# A minibinder against a Ciona rhodanese domain-containing protein

The surface this binder covers is a patch of short helices and adjoining loops on a rhodanese domain-containing protein from Ciona. The binder, a helical protein of 94 residues, meets it with its second and third helices.

Target sequence: RESQKISVPELKLLLEKSDPLVIDVRNASEIESSGSIASKRNINIPFIDLDKELCLSNEDFKVKYGVNKPLPDGSDAIFHCMKGGRGSKAVVVAEKQGMEKARNLEGGYSLWSSQ

Starting binder sequence: MSEIEKYEELLRKRIKSKKSIKNPEKLKEFKKESKELLQKLRRKMRKYRLYAQRGKKGKGNPKEAKKKAKRYRRIFRLMLKLYFKIKSYFSKKV

Structure prediction before any mutation:
């Protein structure tokens, strides 16, 4: 629970040191209008679809999103939305599927893009 | 013919030829080709989305980059829909 958050500076360091999977749970129109985090492994799964999409087989997930599913414990999974609300709910969805180490980017894309 | 028009034509051809996929070997080839095409389309979508996000980077107009990104996204989504439709059809036989 206390490890379910990641700050903007922490994510910048993580992106430099490793290759986390950034999962943007905004609607596609929000990304189109506001932009997305520039990283190698950034995908969009709108929050309404998240539970279903995390249940896909790794093969189908990889075909759909171009990357393997996050690690089973979620340690490489960083969720975010625009300001943090849906991102917090996304981590709860992921945790219920066993991804105990999944994290939400504090402040969402709004804070990310302002810095 | 532009590159994006080539992908649009390829999509139309694959939709028309879907009925020719009648056995497991042709399904395997279809899936392999689809995965390669989807990855190429994914790279194009990402490229133009990033260009649109960064503004006038290079020679591109952000509005034109956004239009290209949307056009590639439509091709990608239809190609993906076809992939799962064909896969689902053969899953019913097992």
């Amino acid at each position: 629970r206390e490890s379910q958050k990641i700050s903007v500076p922490e994510l910048k360091l993580l992106l430099e040191k490793s290759d986390p999977l950034v999962i943007d749970v905004r609607n596609a129109s929000e990304i189109e209008s506001s932009g997305s985090i520039a990283s190698k492994r950034n995908i969009n799964i709108p929050f309404i679809d998240l539970d279903k999409e995390l249940c896909l087989s790794n093969e189908d997930f990889k075909v759909k999103y171009g990357v393997n599913k996050p690690l089973p414990d979620g340690s490489d999974a960083i969720f975010h939305c625009m300001k943090g609300g849906r991102g917090s709910k996304a981590v709860v969805v992921a945790e219920k599927q066993g991804m105990e180490k999944a994290r939400n980017l504090e402040g969402g894309y709004s804070l990310w893009s302002s810095q | 013919m532009s590159e994006i028009e080539k992908y649009e034509e390829l999509l139309r051809k694959r939709i028309k030829s879907k009925k020719s996929i009648k056995n497991p070997e042709k399904l395997k080839e279809f899936k392999k080709e689809s995965k390669e095409l989807l990855q190429k389309l994914r790279r194009k979508m990402r490229k133009y989305r990033l260009y649109a996000q960064r503004g006038k980077k290079g020679k591109g107009n952000p509005k034109e980059a956004k239009k290209k990104a949307k056009r590639y996204r439509r091709i990608f989504r239809l190609m993906l829909k076809l992939y799962f439709k064909i896969k689902s059809y053969f899953s019913k036989k097992v």

Every structure and binding outcome here comes from computation rather than experiment. Each candidate makes one or more substitutions in the running best, which is initially the starting binder.

## The target's 59–66 stretch and Glu32

Does p.Arg42Asn raise, lower or preserve predicted binding? It lowers it. On the binder's second helix, Arg42 hydrogen-bonds to the backbone of target Val63 and rests against Tyr65 and Gly66. The shorter asparagine only grazes that stretch, which probably explains the loss.

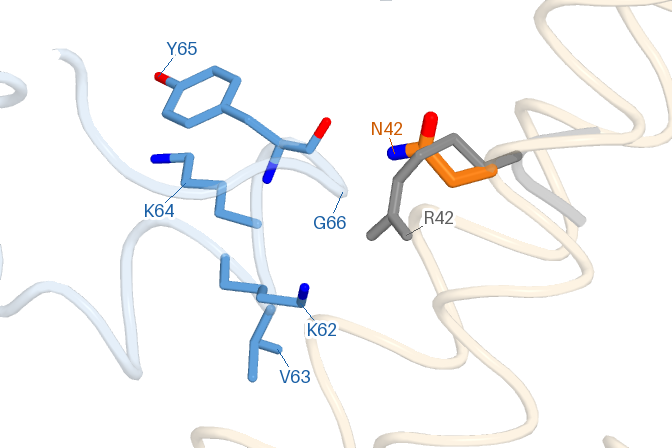
p.Arg42Asn beside target residues Lys62 to Gly66, with the old side chain gray, the new one orange and the target blue. The close-ups each come from a single predicted structure, whose polar contacts are dashed; some don't hold up in repeat predictions, and the text doesn't count them.

Is the p.Tyr83His variant likely to gain or lose affinity? Likely neither. On the third helix, histidine lies against target Val63 just as tyrosine does, so a smaller ring seems sufficient. The binder keeps Tyr83.

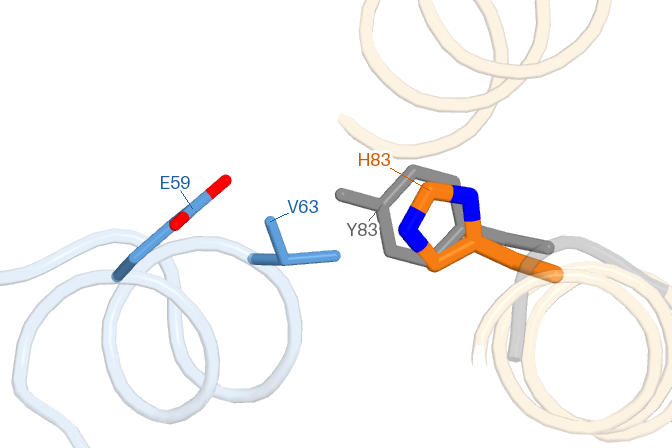
p.Tyr83His with target Glu59 and Val63.

Is p.Arg42Ser/p.Arg49Lys predicted to bind less or more avidly than the running best? Far less avidly, and the complex cannot be modelled with confidence. Serine is probably too short to replace Arg42's contacts, while Arg49, also on the second helix, only brushes target Ile31. That casts suspicion on position 42, though neither substitution is tested alone.

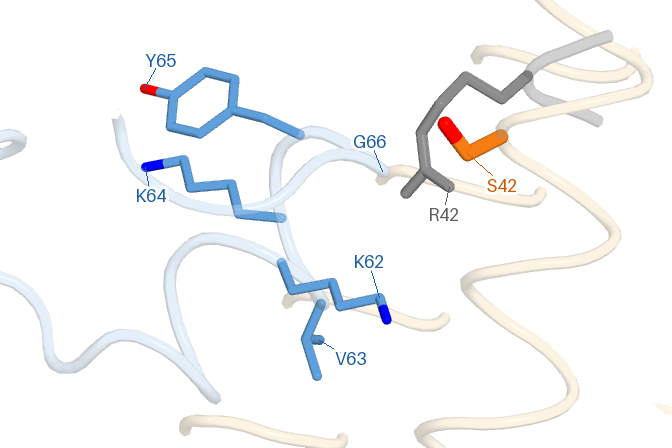
p.Arg42Ser with target residues Lys62 to Gly66.

Is p.Lys70His expected to bind worse than the running best? No, they are comparable. Lys70, on the third helix, lies against target Glu32 and forms a salt bridge with it. Histidine stays in contact and offers a hydrogen bond instead, apparently a fair exchange. Lys70 stays.

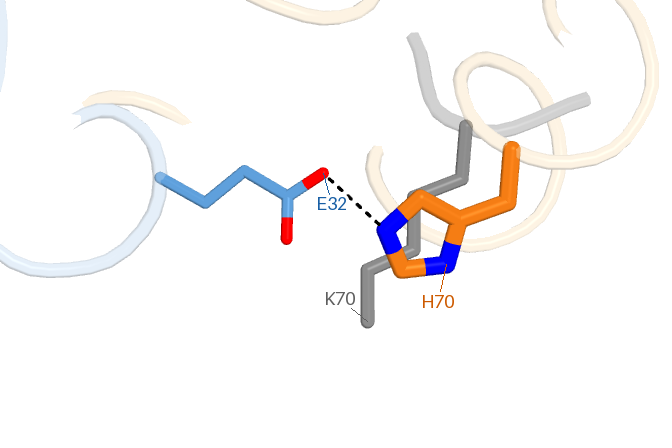
p.Lys70His with target Glu32.

What does p.Arg42Lys do to predicted binding? It lowers it sharply. Lysine still touches target Tyr65 but gives up the Val63 backbone bond and the Gly66 contact. Binder Lys66 and Lys70 also stop packing against target Glu32. Positive charge alone evidently cannot replace this arginine.

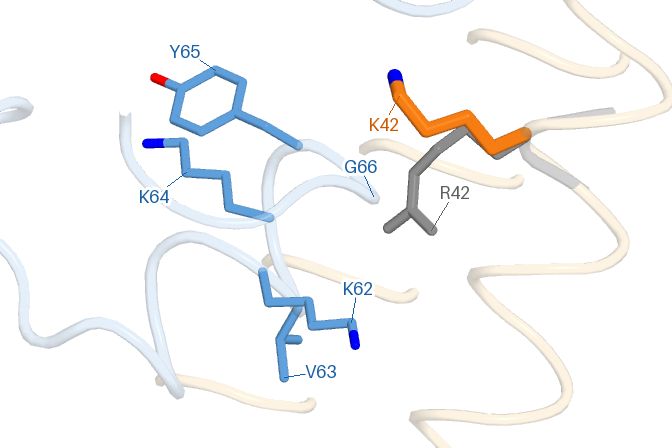
p.Arg42Lys with target residues Lys62 to Gly66.

Is p.Lys70Arg likely to gain affinity or lose it? Likely to gain, and it becomes the running best. Arginine keeps both the packing and the salt bridge with target Glu32, and its broad guanidinium group may fit the carboxylate better. Elsewhere, binder Phe84 picks up a contact with target Val63.

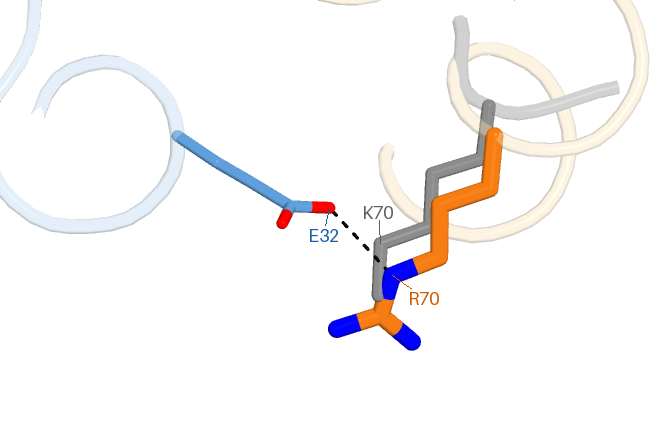
p.Lys70Arg with target Glu32.

## Around the target's Asp60 and Val63

Should we expect p.Leu38Glu to bind less or more avidly? Far less avidly, with no reliable binding position emerging. Leu38, on the second helix, makes only glancing contact with target Val63. A carboxylate may be costly beside that nonpolar side chain, or may disturb the binder's own packing.

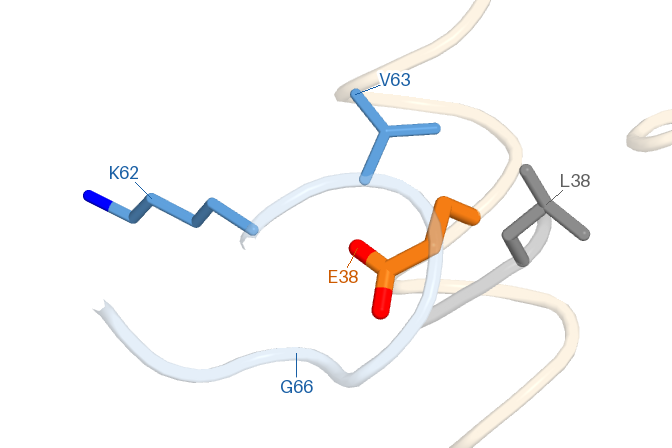
p.Leu38Glu with target Lys62, Val63 and Gly66.

Is p.Phe84Gly/p.Lys87Glu a worse binder in the model? Yes, much worse, and its placement on the target is uncertain. On the third helix, Phe84 covers target Asp60 and Val63, while Lys87 forms a salt bridge with Asp60. Glycine removes the ring and can weaken a helix, and glutamate would repel Asp60. Either could be responsible.

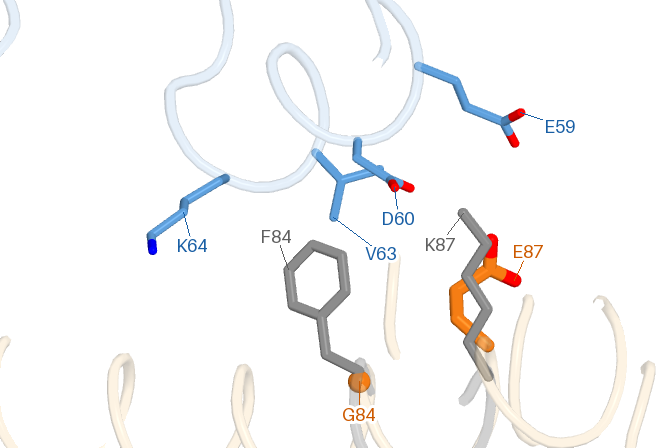
p.Phe84Gly/p.Lys87Glu with target Glu59, Asp60, Val63 and Lys64.

## The Glu32 side and the binder's outlying positions

Does p.Lys66Arg raise, lower or preserve computed binding? It preserves it. At this third-helix position, both long side chains lean on target Glu32 without forming a salt bridge, so arginine seems to add little. Binder Phe84 loses touch with target Val63, and the running best keeps Lys66.

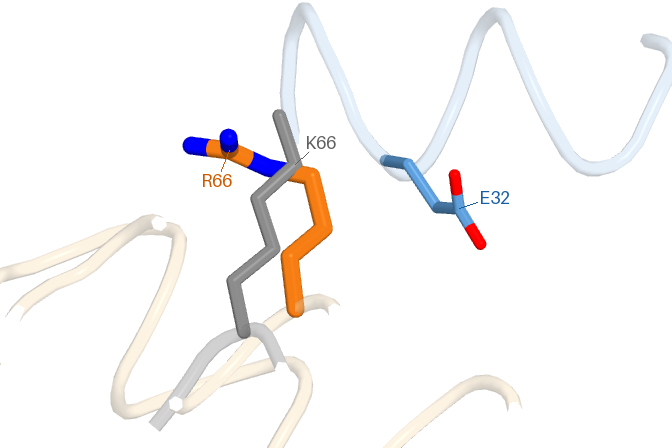
p.Lys66Arg with target Glu32.

Is p.Lys22Gly likely to gain or lose affinity? Affinity probably holds. Position 22 lies in a binder loop where neither residue makes steady contact with the target. Binder Gln53 loses its hydrogen bond to target Tyr109 at no evident cost. The substitution is not carried forward.

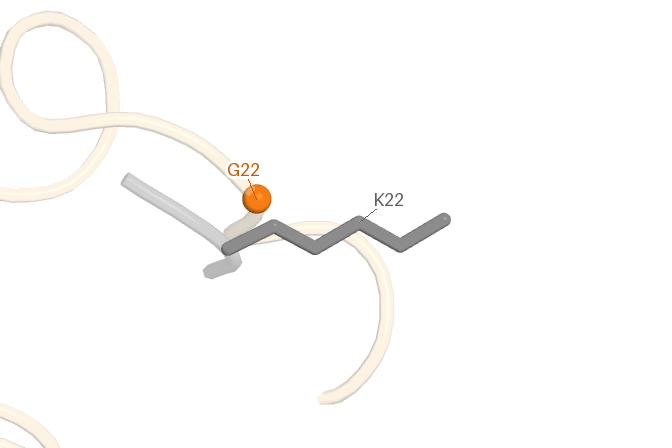
p.Lys22Gly, with no target residue near enough to draw.

Is p.Lys16Glu/p.Leu38Ile predicted to bind less or more avidly? About equally avidly. Position 16, on the first helix, has no lasting target contact with either charge, and isoleucine skims target Val63 much as leucine does. Gln53's bond to target Tyr109 again disappears, and the running best is unchanged.

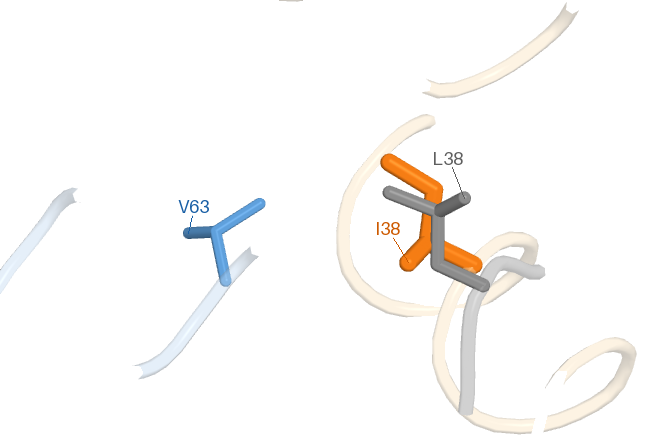
p.Leu38Ile with target Val63.

Is p.Arg70Gly/p.Arg73Leu expected to bind worse than the running best? Yes, worse. Glycine gives up the salt bridge and packing with target Glu32, and leucine loses Arg73's faint contact with target Ala28. Across on the second helix, Gln53 lets go of target Gly35, Ser36 and Tyr109. The lost grip on Glu32 is a plausible cause, but it is not isolated.

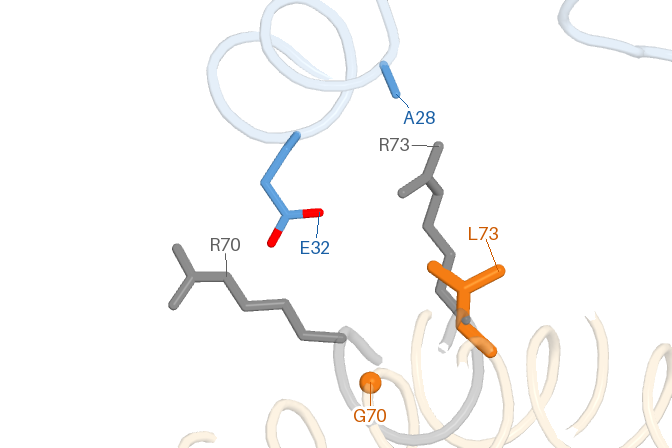
p.Arg70Gly/p.Arg73Leu with target Ala28 and Glu32.

## The second and third helices across the patch

Does p.Arg42Leu raise, lower or preserve predicted binding? It preserves it, and Arg42 stays. In the running best, arginine hydrogen-bonds to the backbone of target Val63 and Lys64, whereas leucine only packs against Tyr65. New hydrogen bonds from binder Gln39 to the target's Lys62 backbone and from Gln53 to target Ser36 may compensate. Arginine's own bonds therefore seem dispensable, although the contacts do not fully explain why leucine fares better than lysine does in the earlier design.

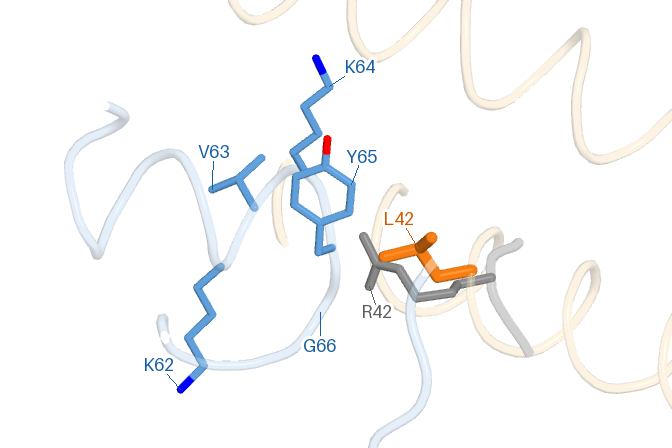
p.Arg42Leu with target residues Lys62 to Gly66.

Is p.Lys35Glu/p.Phe84Tyr likely to gain or lose affinity? Likely to lose a great deal. On the second helix, Lys35's salt bridge with target Glu59 gives way to neighboring negative charges. Tyr84 gains a hydrogen bond to the backbone of target Asp60 but loses Val63. Repulsion is a reasonable suspect, though the tyrosine may contribute.

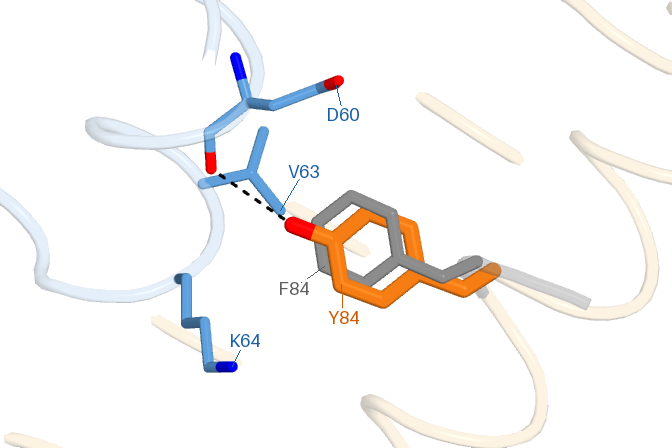
p.Phe84Tyr with target Asp60, Val63 and Lys64.

Would p.Leu38Ile/p.Lys66Gln be expected to bind less or more avidly? More avidly, and it becomes the running best. Gln66 keeps lysine's packing against target Glu32 and adds a hydrogen bond to its backbone, a role well suited to an amide. Ile38 still only grazes target Val63. Since isoleucine brings no gain when paired with p.Lys16Glu, glutamine is the likelier contributor, but it is never tested alone.

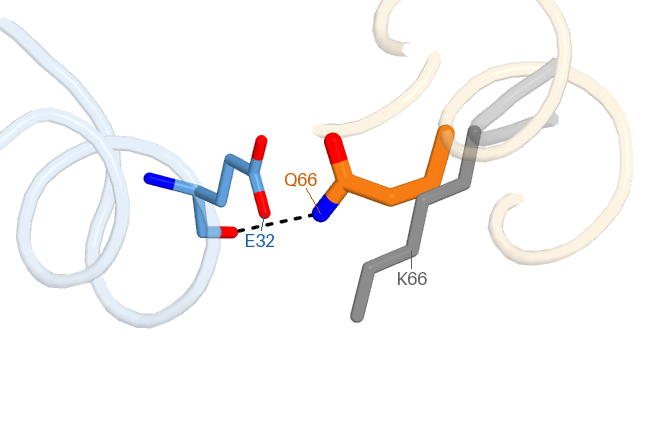
p.Lys66Gln with target Glu32.

Is p.Arg70Tyr/p.Phe84Asn predicted to bind worse than the running best? Yes, far worse. Tyr70 lies against target Glu32 but cannot form a salt bridge, a role that binder Arg73 takes up. The small, polar Asn84 loses phenylalanine's contacts with target Asp60, Val63 and Lys64. Binder Gln66 also loses its backbone bond, and Leu80 its contact with target Val63. Both sides of the interface change, so the blame cannot be divided.

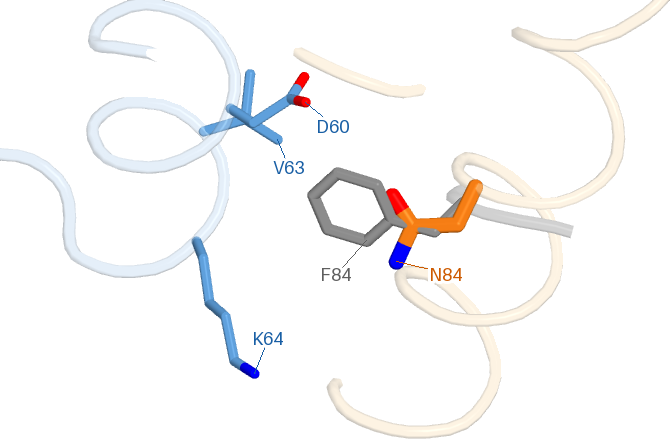
p.Phe84Asn with target Asp60, Val63 and Lys64.

Does p.Lys35Arg/p.Arg46Lys raise, lower or preserve modelled binding? It preserves it. Arg35 stays against target Val63 but lacks the salt bridge to Glu59. Further along the second helix, Arg46's loose contacts with target Ser39, Lys40 and Asn42 give way to a lysine hydrogen bond with the Asn42 backbone. Gain and loss may cancel, and neither substitution is kept.

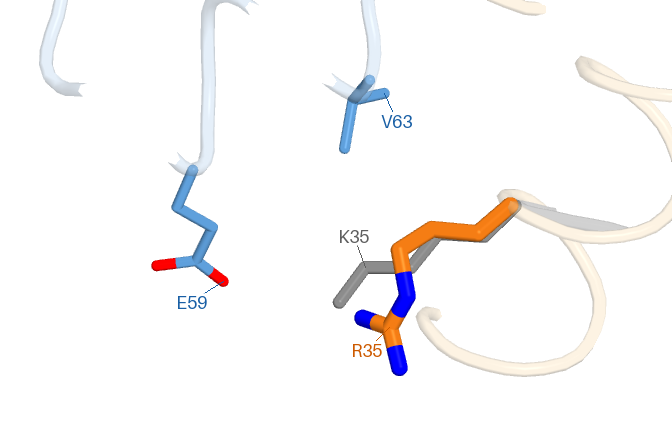
p.Lys35Arg with target Glu59 and Val63.

## What this target wants from a binder

The best design overall carries p.Leu38Ile/p.Lys66Gln/p.Lys70Arg. It is predicted to bind better than the starting binder, with a confidently modelled interface.

Final binder sequence: MSEIEKYEELLRKRIKSKKSIKNPEKLKEFKKESKELIQKLRRKMRKYRLYAQRGKKGKGNPKEAQKKARRYRRIFRLMLKLYFKIKSYFSKKV

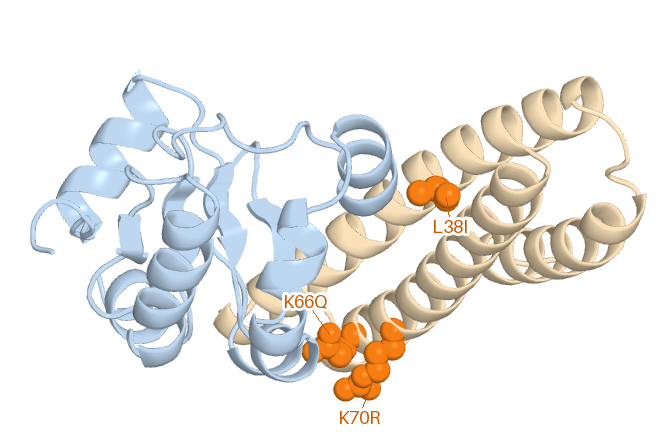
The whole final complex, with the target pale blue, the binder pale orange and side chains that differ from the start as orange spheres.

Around target Val63, the predictions favor nonpolar cover from binder Leu80, a ring at 83 (tyrosine or histidine) and Phe84, with leucine or isoleucine nearby at 38. They favor positive side chains at binder positions 35 and 87, facing target Glu59 and Asp60. Position 42 does well with arginine bonding to the target backbone, or with leucine against Tyr65.

At target Glu32, the predictions favor binder Arg70 for the carboxylate and, less certainly, Gln66 for the backbone. Binder Lys56 also bonds to the backbone of target Glu32 and Ser33, and Gln53 reaches Gly35, Ser36 and Tyr109, though neither is tested by substitution.

The predictions argue against asparagine or lysine at binder position 42 and glutamate at 38. On the weaker evidence of paired substitutions, they also discourage serine at 42, glutamate at 35 or 87, glycine or tyrosine at 70, and replacing Phe84.